Substitutions in an antibody Fv against a HicB-like antitoxin protein

The target was a bacterial protein containing a HicB-like antitoxin domain.

Target sequence: MHRYELIVFWSAEDAVFVVRVPELLGCMAHGSTPVEAVESAQTAIDLWLEAARAAGMAIPPAAGRPNVDFPELTAGSPATRS

Starting Fv, numbered sequentially along each chain: VH: QVQLQESGPGLVKPSETLSLTCTVSGFSVDDADNHWVRQAPGKGLEWLGVILFNGLPIYNTPFTSRLTISVDTSKNQFSLKLSSVTAADTAVYYCARNKFVTLAHWGQGTLVTVSS VL: EIVLTQSPDFQSVTPKEKVTITCRASQSIGKSLHWYQQKPDQSPKLLIKHASQLVSGIPSRFSGSGSGTDFTLTINSLEAEDAATYYCQQDKPYPYTFGQGTKLEIK

Co-folded model of the target and the binder:
């Protein structure tokens, strides 16, 4: 299971859900449901990594996010927004 | 409107390198994924590979040792080089592109014949 | 590699009749199956994306269905201009693969 960040969104142009993998530039997948798109993204990550290794590229690490990147989880305090 | 046009020599000698260019107009070459597909005369379609919008190529397994796909953003083009060609590489070569879902835009195709 | 097997390889059909073409994937591909029409000396043209989504500008007599491993392209009332070769193609993972093609001719 990969730990790369996944961004799931609806593509109005293609009428499908798209997953982008921002830490792996150019890595993306799609599906008719968010679940299908995320499942396809695991395969896309595997293929992206295989191609990057074959090309001699450094593999970007999966950095993860600290919980402090989600200020909306700090209840009831709009004054804490910058 | 996106338009794709293949160009390059129509005749290549055995053992030499087949070299083709696809010119993209209407959009930037680096805002979608760009593919090469070929079709031997009277045969089906064969996917050769893609160059992702960030410049990373992914090749179909039989071609990994012979195929190079590259991009030239200053000319709005992407290119194919296939080394050590034989008669089996005679085909119509198509460039195609997609943003998210499959190959929606295709060039007109160019026939490349491998012959002495 | 995901192998797509189409059936039939060839069909001679009468205008206005219903035509059904099948595509079977060697493993599940969800709905990541697309259909193309190719007329002689032309590039392939996308008809159906994502198993069942009709592409803008394609006549409504064309439809697609299926998921997983079994997919169908249907032409409900064949027109003369539908004489062509039809390909299925998957994009769930790279490498992309195509079915071997189904050629339709008019009787």

All structures and binding effects here were computed, not measured.

Trial 1 changed heavy Leu52, which lay against target Gly26, to Ile. When this substitution was introduced, predicted binding was essentially unchanged, and the starting design remained the incumbent. Ile met the same glycine, suggesting that the branching of the side chain mattered little.

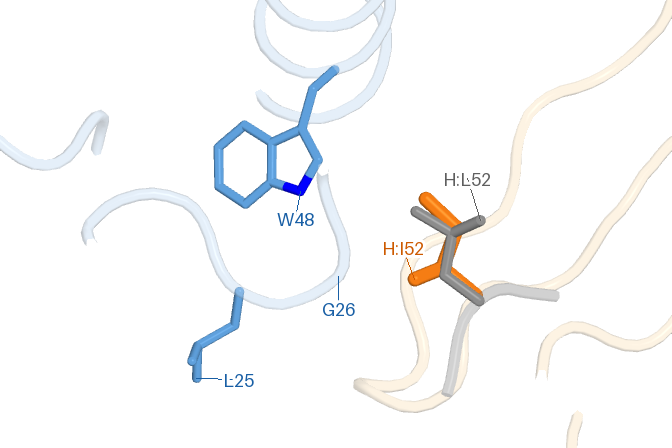
Heavy Leu52 to Ile, with the old side chain gray, the new one orange, and target Leu25, Gly26 and Trp48 blue. Here and below, any dashes link polar atoms that lie close in one sampled model; a bond that most other predictions lack is treated as absent in the text.

Trial 2 combined heavy Leu52 to Val, heavy Asn54 to Tyr and light Pro93 to Leu. The old residues touched target Gly26, Leu25 and Thr43 respectively, with Asn also hydrogen bonding to the Leu25 backbone. Predicted affinity was about level, so the incumbent stayed. The packing partners were preserved, and a new hydrogen bond from light His50 to target Ser32 may have offset the loss of the backbone bond.

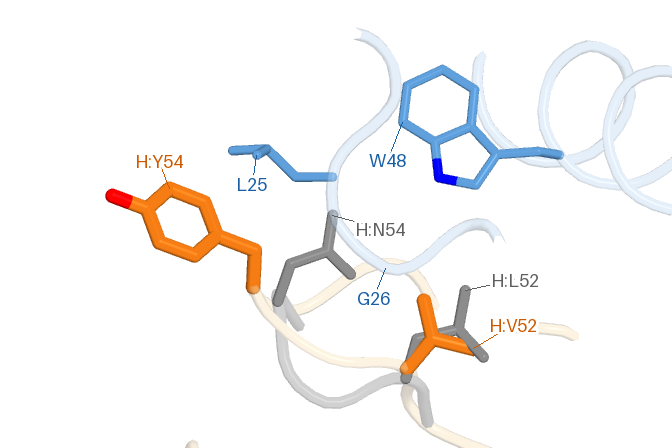
Heavy Leu52 to Val and Asn54 to Tyr, with target Leu25, Gly26 and Trp48.

Trial 3 changed heavy Phe53 to Trp and heavy Val101 to Tyr. Phe had rested on target Gly26, and Val on target Asp14 and His30. The pair seemed to hurt predicted binding and was dropped. The variant could not be placed reliably on the target. Either larger side chain might have crowded the interface.

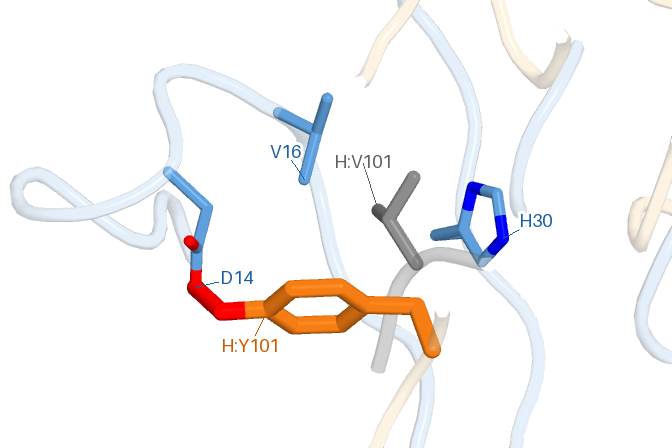
Heavy Val101 to Tyr, with target Asp14, Val16 and His30.

Trial 4 introduced heavy Pro57 to His, heavy Val101 to Thr and light Tyr94 to Trp. On the target, Pro had grazed Ala51, Val had met Asp14 and His30, and Tyr had leaned on Leu47. The modelled interface was plausibly as stable as before, and the incumbent stood. Thr, similar in size to Val, kept target His30 and hydrogen bonded to Asp14, while Trp added target Ala44. His stayed marginal, and heavy Leu56 lost target Ala51, perhaps cancelling those additions.

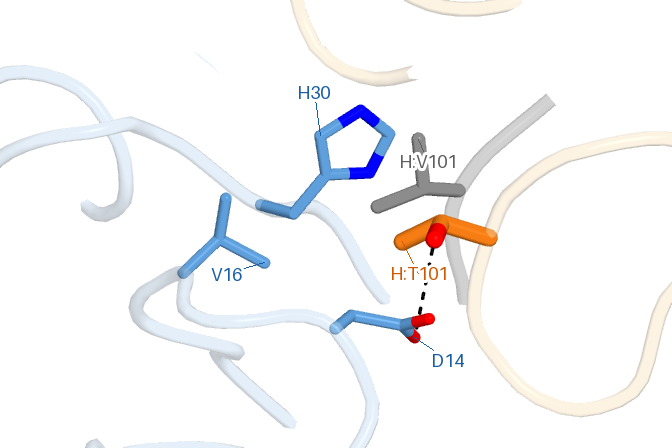
Heavy Val101 to Thr, with target Asp14, Val16 and His30.

Trial 5 changed heavy Leu52 to Phe, Leu56 to Thr and Phe100 to Tyr. Heavy Leu52 had touched target Gly26, heavy Leu56 the target helix at Trp48, Ala51 and Ala52, and heavy Phe100 target Phe9, Val18 and Met28. When these entered the incumbent, predicted binding weakened, and they were discarded. No dependable complex emerged, though a short, polar Thr would probably cover the nonpolar helix face less well than Leu.

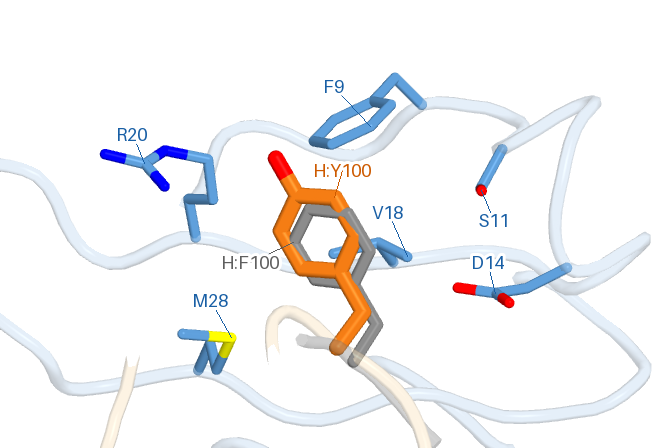
Heavy Phe100 to Tyr, with target residues including Phe9, Val18 and Met28.

Trial 6 changed light Lys31, at the fringe of target Ser32 and Glu36, to Asp. The variant came out near parity in predicted affinity and was not kept. Asp hydrogen bonded to target Ser32 but brought a negative charge close to Glu36, so attraction and repulsion may have balanced.

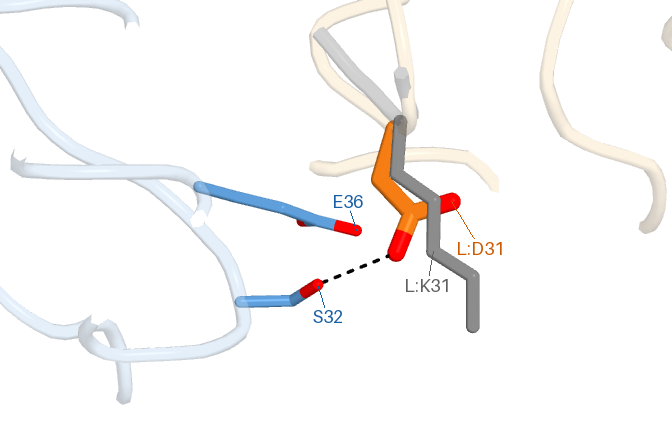
Light Lys31 to Asp, with target Ser32 and Glu36.

Trial 7 combined heavy Phe53 to Asn, heavy Phe100 to Tyr and light Asp91 to Ser. The first Phe had covered target Gly26 and the second target Phe9, Val18 and Met28, while Asp had hydrogen bonded to target His30. The changes seemed to do little to predicted binding, leaving the incumbent in place. Ser preserved the hydrogen bond, Asn only skimmed the glycine, and Tyr retained just the methionine. The lost aromatic packing was apparently dispensable.

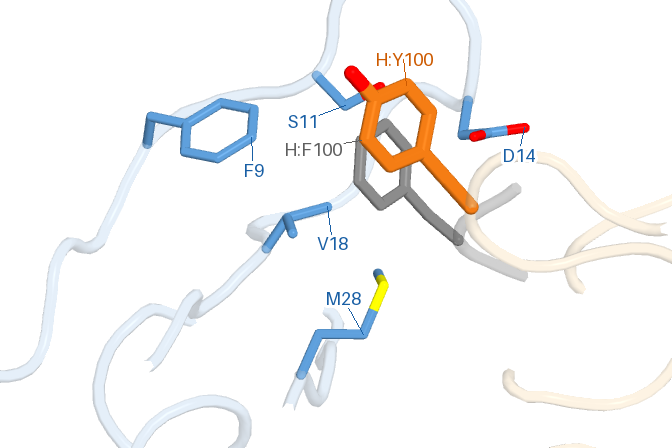
Heavy Phe100 to Tyr, with target Phe9, Ser11, Asp14, Val18 and Met28.

Trial 8 changed light Pro93, which sat against Thr43 on the target helix, to Thr. The computed interface was plausibly more stable, and the variant became the incumbent. The new Thr made only glancing contact with target Thr43 and Leu47, so its contacts did not explain the gain. Removing proline's backbone constraint may have let the loop settle more comfortably.

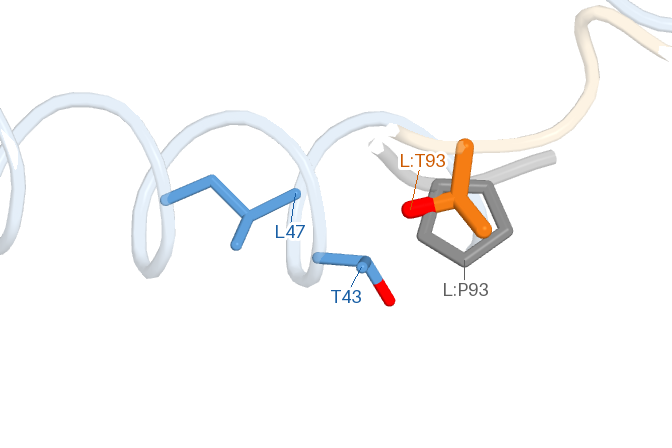
Light Pro93 to Thr, with target Thr43 and Leu47.

Trial 9 paired heavy Leu56 to Tyr with light Asp91 to Leu. The old Leu had nestled against target Trp48, Ala51 and Ala52, and Asp had both touched and hydrogen bonded to target His30. When the pair was introduced, predicted binding weakened greatly, and the incumbent held. No trustworthy binding mode was found. Tyr may have been too bulky for the helix face, and a Leu side chain cannot hydrogen bond to histidine.

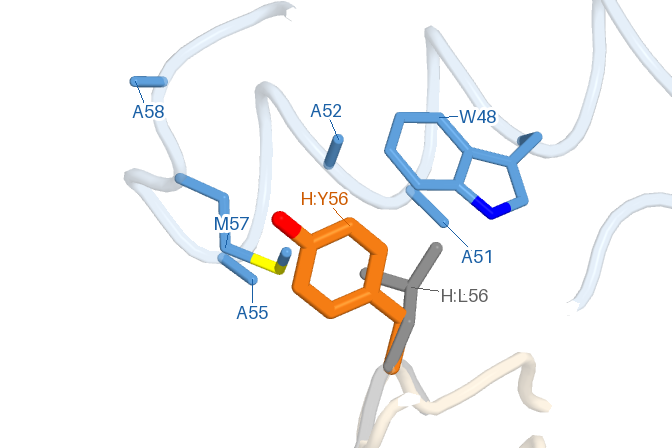
Heavy Leu56 to Tyr, laid onto the earlier design's pose, with target residues including Trp48, Ala51 and Ala52.

Trial 10 changed heavy Phe53 to Tyr, Asn54 to Ser and Phe100 to Leu. Their target partners had been, in order, Gly26, Leu25 with its backbone, and the Phe9, Val18 and Met28 patch. The variant gained predicted affinity and became the incumbent. Tyr added a hydrogen bond to the target Gly26 backbone, Ser kept the one to Leu25, and Leu held Val18 and Met28. Light Lys31 also settled against target Ser32. The added bond was a plausible contributor, but no substitution was isolated.

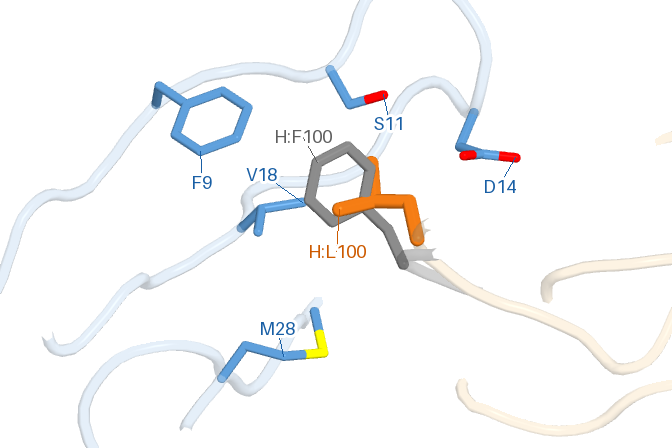
Heavy Phe100 to Leu, with target residues including Phe9, Val18 and Met28.

Trial 11 changed light Gln53 to Trp, Lys92 to Ser and Thr93 to Ser. Gln had hydrogen bonded to the backbone of target Asp14 and Ala15, and Lys to target Ser40, while Thr had brushed target Thr43 and Leu47. The set seemed to hurt predicted binding badly and was rejected. Trp merely lay on target Ala15, and the serines scarcely reached target Ser40 and Thr43. Losing the hydrogen bonds of the long polar side chains was the likely cost.

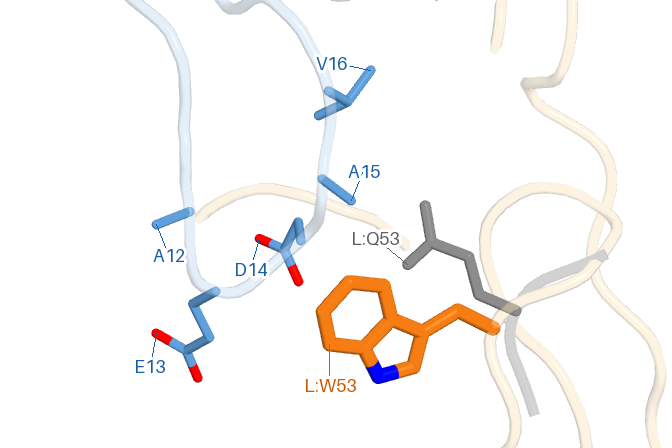
Light Gln53 to Trp, with target Ala12 through Val16.

Trial 12 introduced heavy Tyr53 to Val, heavy Leu56 to Phe and light Ser32 to Asp. On the target, Tyr had hydrogen bonded to Gly26, Leu had contacted Trp48, Ala51, Ala52 and Met57, and Ser had grazed His30. The modelled interface was plausibly far less stable, so the incumbent remained. The Fv shifted, and Phe kept only target Ala51 and Met57, while Asp just reached target Thr43. The backbone bonds to target Gly26 and Leu25 disappeared, and heavy Val101 left target Asp14, suggesting a disturbance across the site.

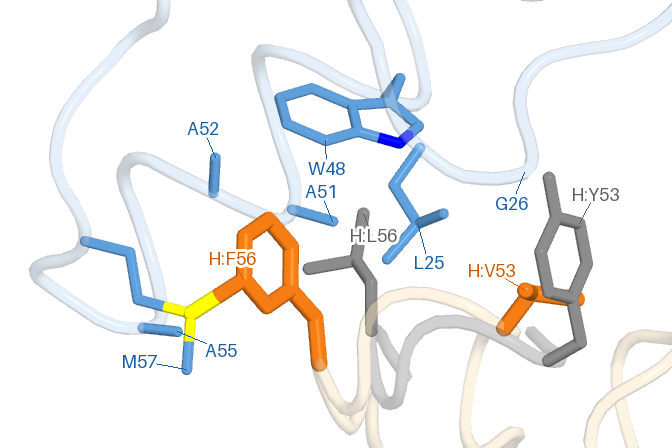
Heavy Leu56 to Phe and Tyr53 to Val, with target residues including Gly26, Trp48, Ala51 and Met57.

Trial 13 changed light Ser32, in faint contact with target His30, to Ala. With this substitution in the incumbent, expected binding was essentially unchanged, and Ser was retained. Ala approached the histidine just as lightly, implying that the hydroxyl contributed little.

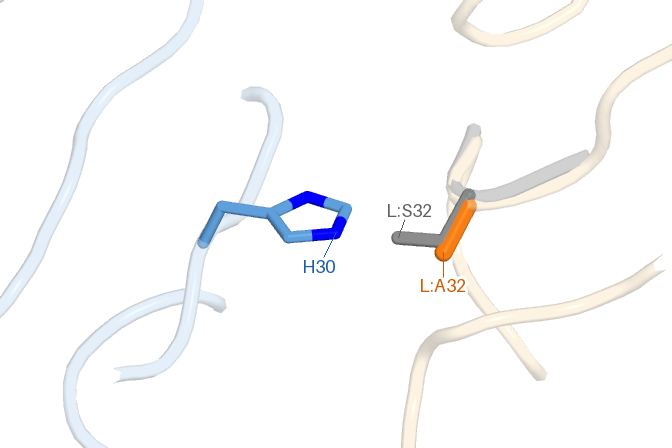
Light Ser32 to Ala, with target His30.

Trial 14 changed heavy Leu56 to His, Pro57 to Ala and Val101 to Trp. Leu had occupied the target patch of Trp48, Ala51, Ala52 and Met57, Pro had bordered it at Ala51, and Val had met target Asp14 and His30. The variant showed a large loss of predicted affinity and was set aside. Its placement was too uncertain to assign contacts. A polar ring on the nonpolar patch and a bulky Trp in place of Val were both possible causes.

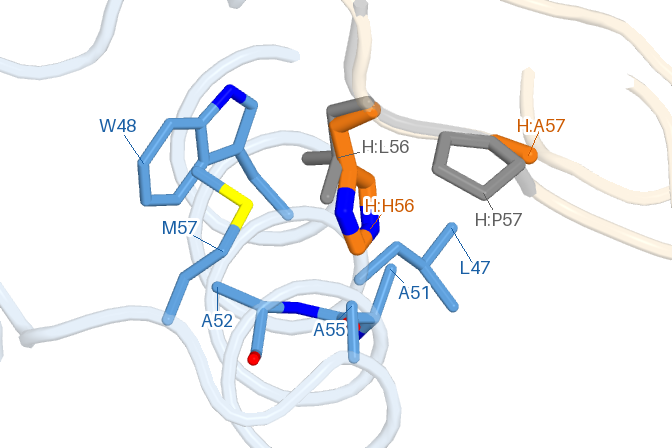
Heavy Leu56 to His and Pro57 to Ala, laid onto the earlier design's pose, with target residues including Trp48, Ala51 and Met57.

Trial 15 paired heavy Ile58 to Met with heavy Leu100 to Gly. Ile had hardly reached target Ala51, while Leu had pressed on target Val18 and Met28. The changes seemed to help predicted binding, and the variant became the incumbent. Met lay across target Leu47 and Ala51, and Gly only skirted target Glu13 and Asp14. That aspartate gained hydrogen bonds from the heavy Val101 backbone and light His50, although heavy Leu56 lost target Met57 and light Tyr94 lost target Leu47. Met's reach, Gly's flexibility or both may have been responsible.

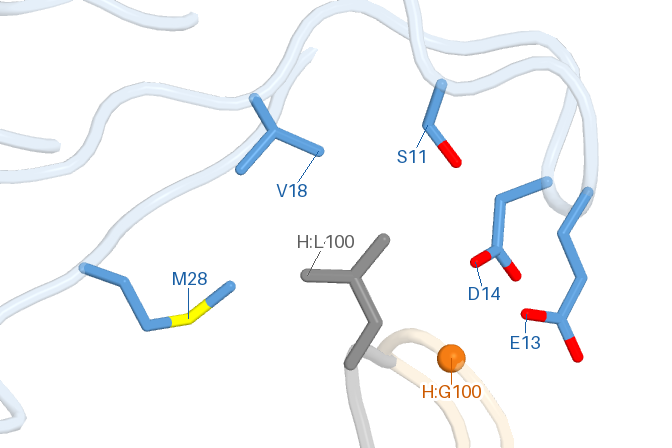
Heavy Leu100 to Gly, with target Ser11, Glu13, Asp14, Val18 and Met28.

Trial 16 combined heavy Leu56 to Tyr and light Ser32 to Leu. The old Leu had rested on target Trp48 and Ala51, and Ser had brushed target His30. The predicted interface was plausibly much less stable, and the incumbent was kept. No convincing complex was obtained. Crowding by either larger residue would fit the earlier results at these positions.

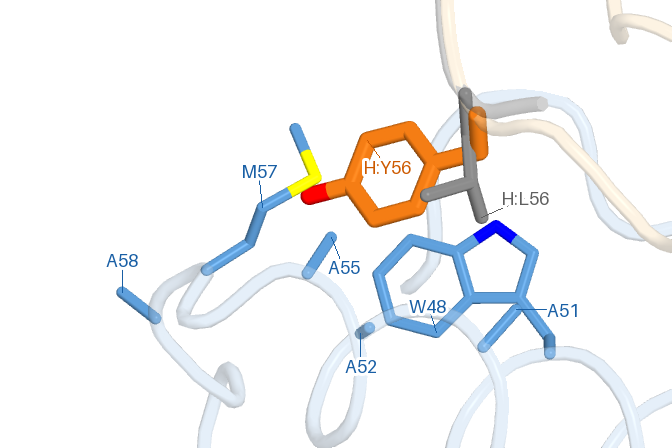
Heavy Leu56 to Tyr, with target residues including Trp48, Ala51 and Ala52.

The best design overall came from trial 15, carrying heavy Tyr53, Ser54, Met58 and Gly100 and light Thr93. It was predicted to bind far better than the start, through a confidently modelled interface.

Final sequence: VH: QVQLQESGPGLVKPSETLSLTCTVSGFSVDDADNHWVRQAPGKGLEWLGVILYSGLPMYNTPFTSRLTISVDTSKNQFSLKLSSVTAADTAVYYCARNKGVTLAHWGQGTLVTVSS VL: EIVLTQSPDFQSVTPKEKVTITCRASQSIGKSLHWYQQKPDQSPKLLIKHASQLVSGIPSRFSGSGSGTDFTLTINSLEAEDAATYYCQQDKTYPYTFGQGTKLEIK

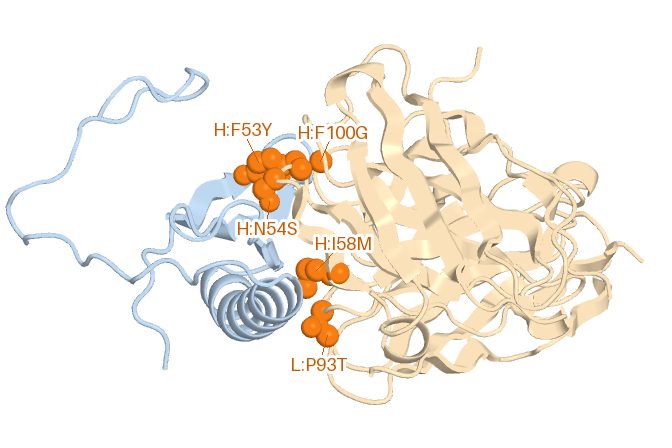
The final complex, with the target pale blue, the binder pale orange, and side chains that differ from the start as orange spheres.

Against the target helix at Leu47, Trp48 and Ala51, the predictions favored aliphatic side chains, namely heavy Leu56 and Met58. At the target's Leu25 and Gly26 loop, they favored an aliphatic residue at heavy 52 beside heavy Tyr53 and Ser54, which hydrogen bonded to its backbone. Around target Glu13 and Asp14, they favored salt bridges from heavy Lys99 and light Lys49 and hydrogen bonds from light His50 and Gln53. Heavy 100 needed no large side chain, and heavy 101 suited compact Val or Thr. Target His30 was best met by a hydrogen bonding Asp or Ser at light 91, and target Ser40 by light Lys92. Thr in place of Pro at light 93 was the only predicted gain traced to a single substitution.

The predictions disfavored every variant that replaced heavy Leu56, whether with an aromatic or a polar residue. They also disfavored those with large rings at heavy 101, Trp at heavy or light 53, Leu at light 91, Ser at light 92, or Asp or Leu at light 32. All of these came with other substitutions, so each individual warning is an inference.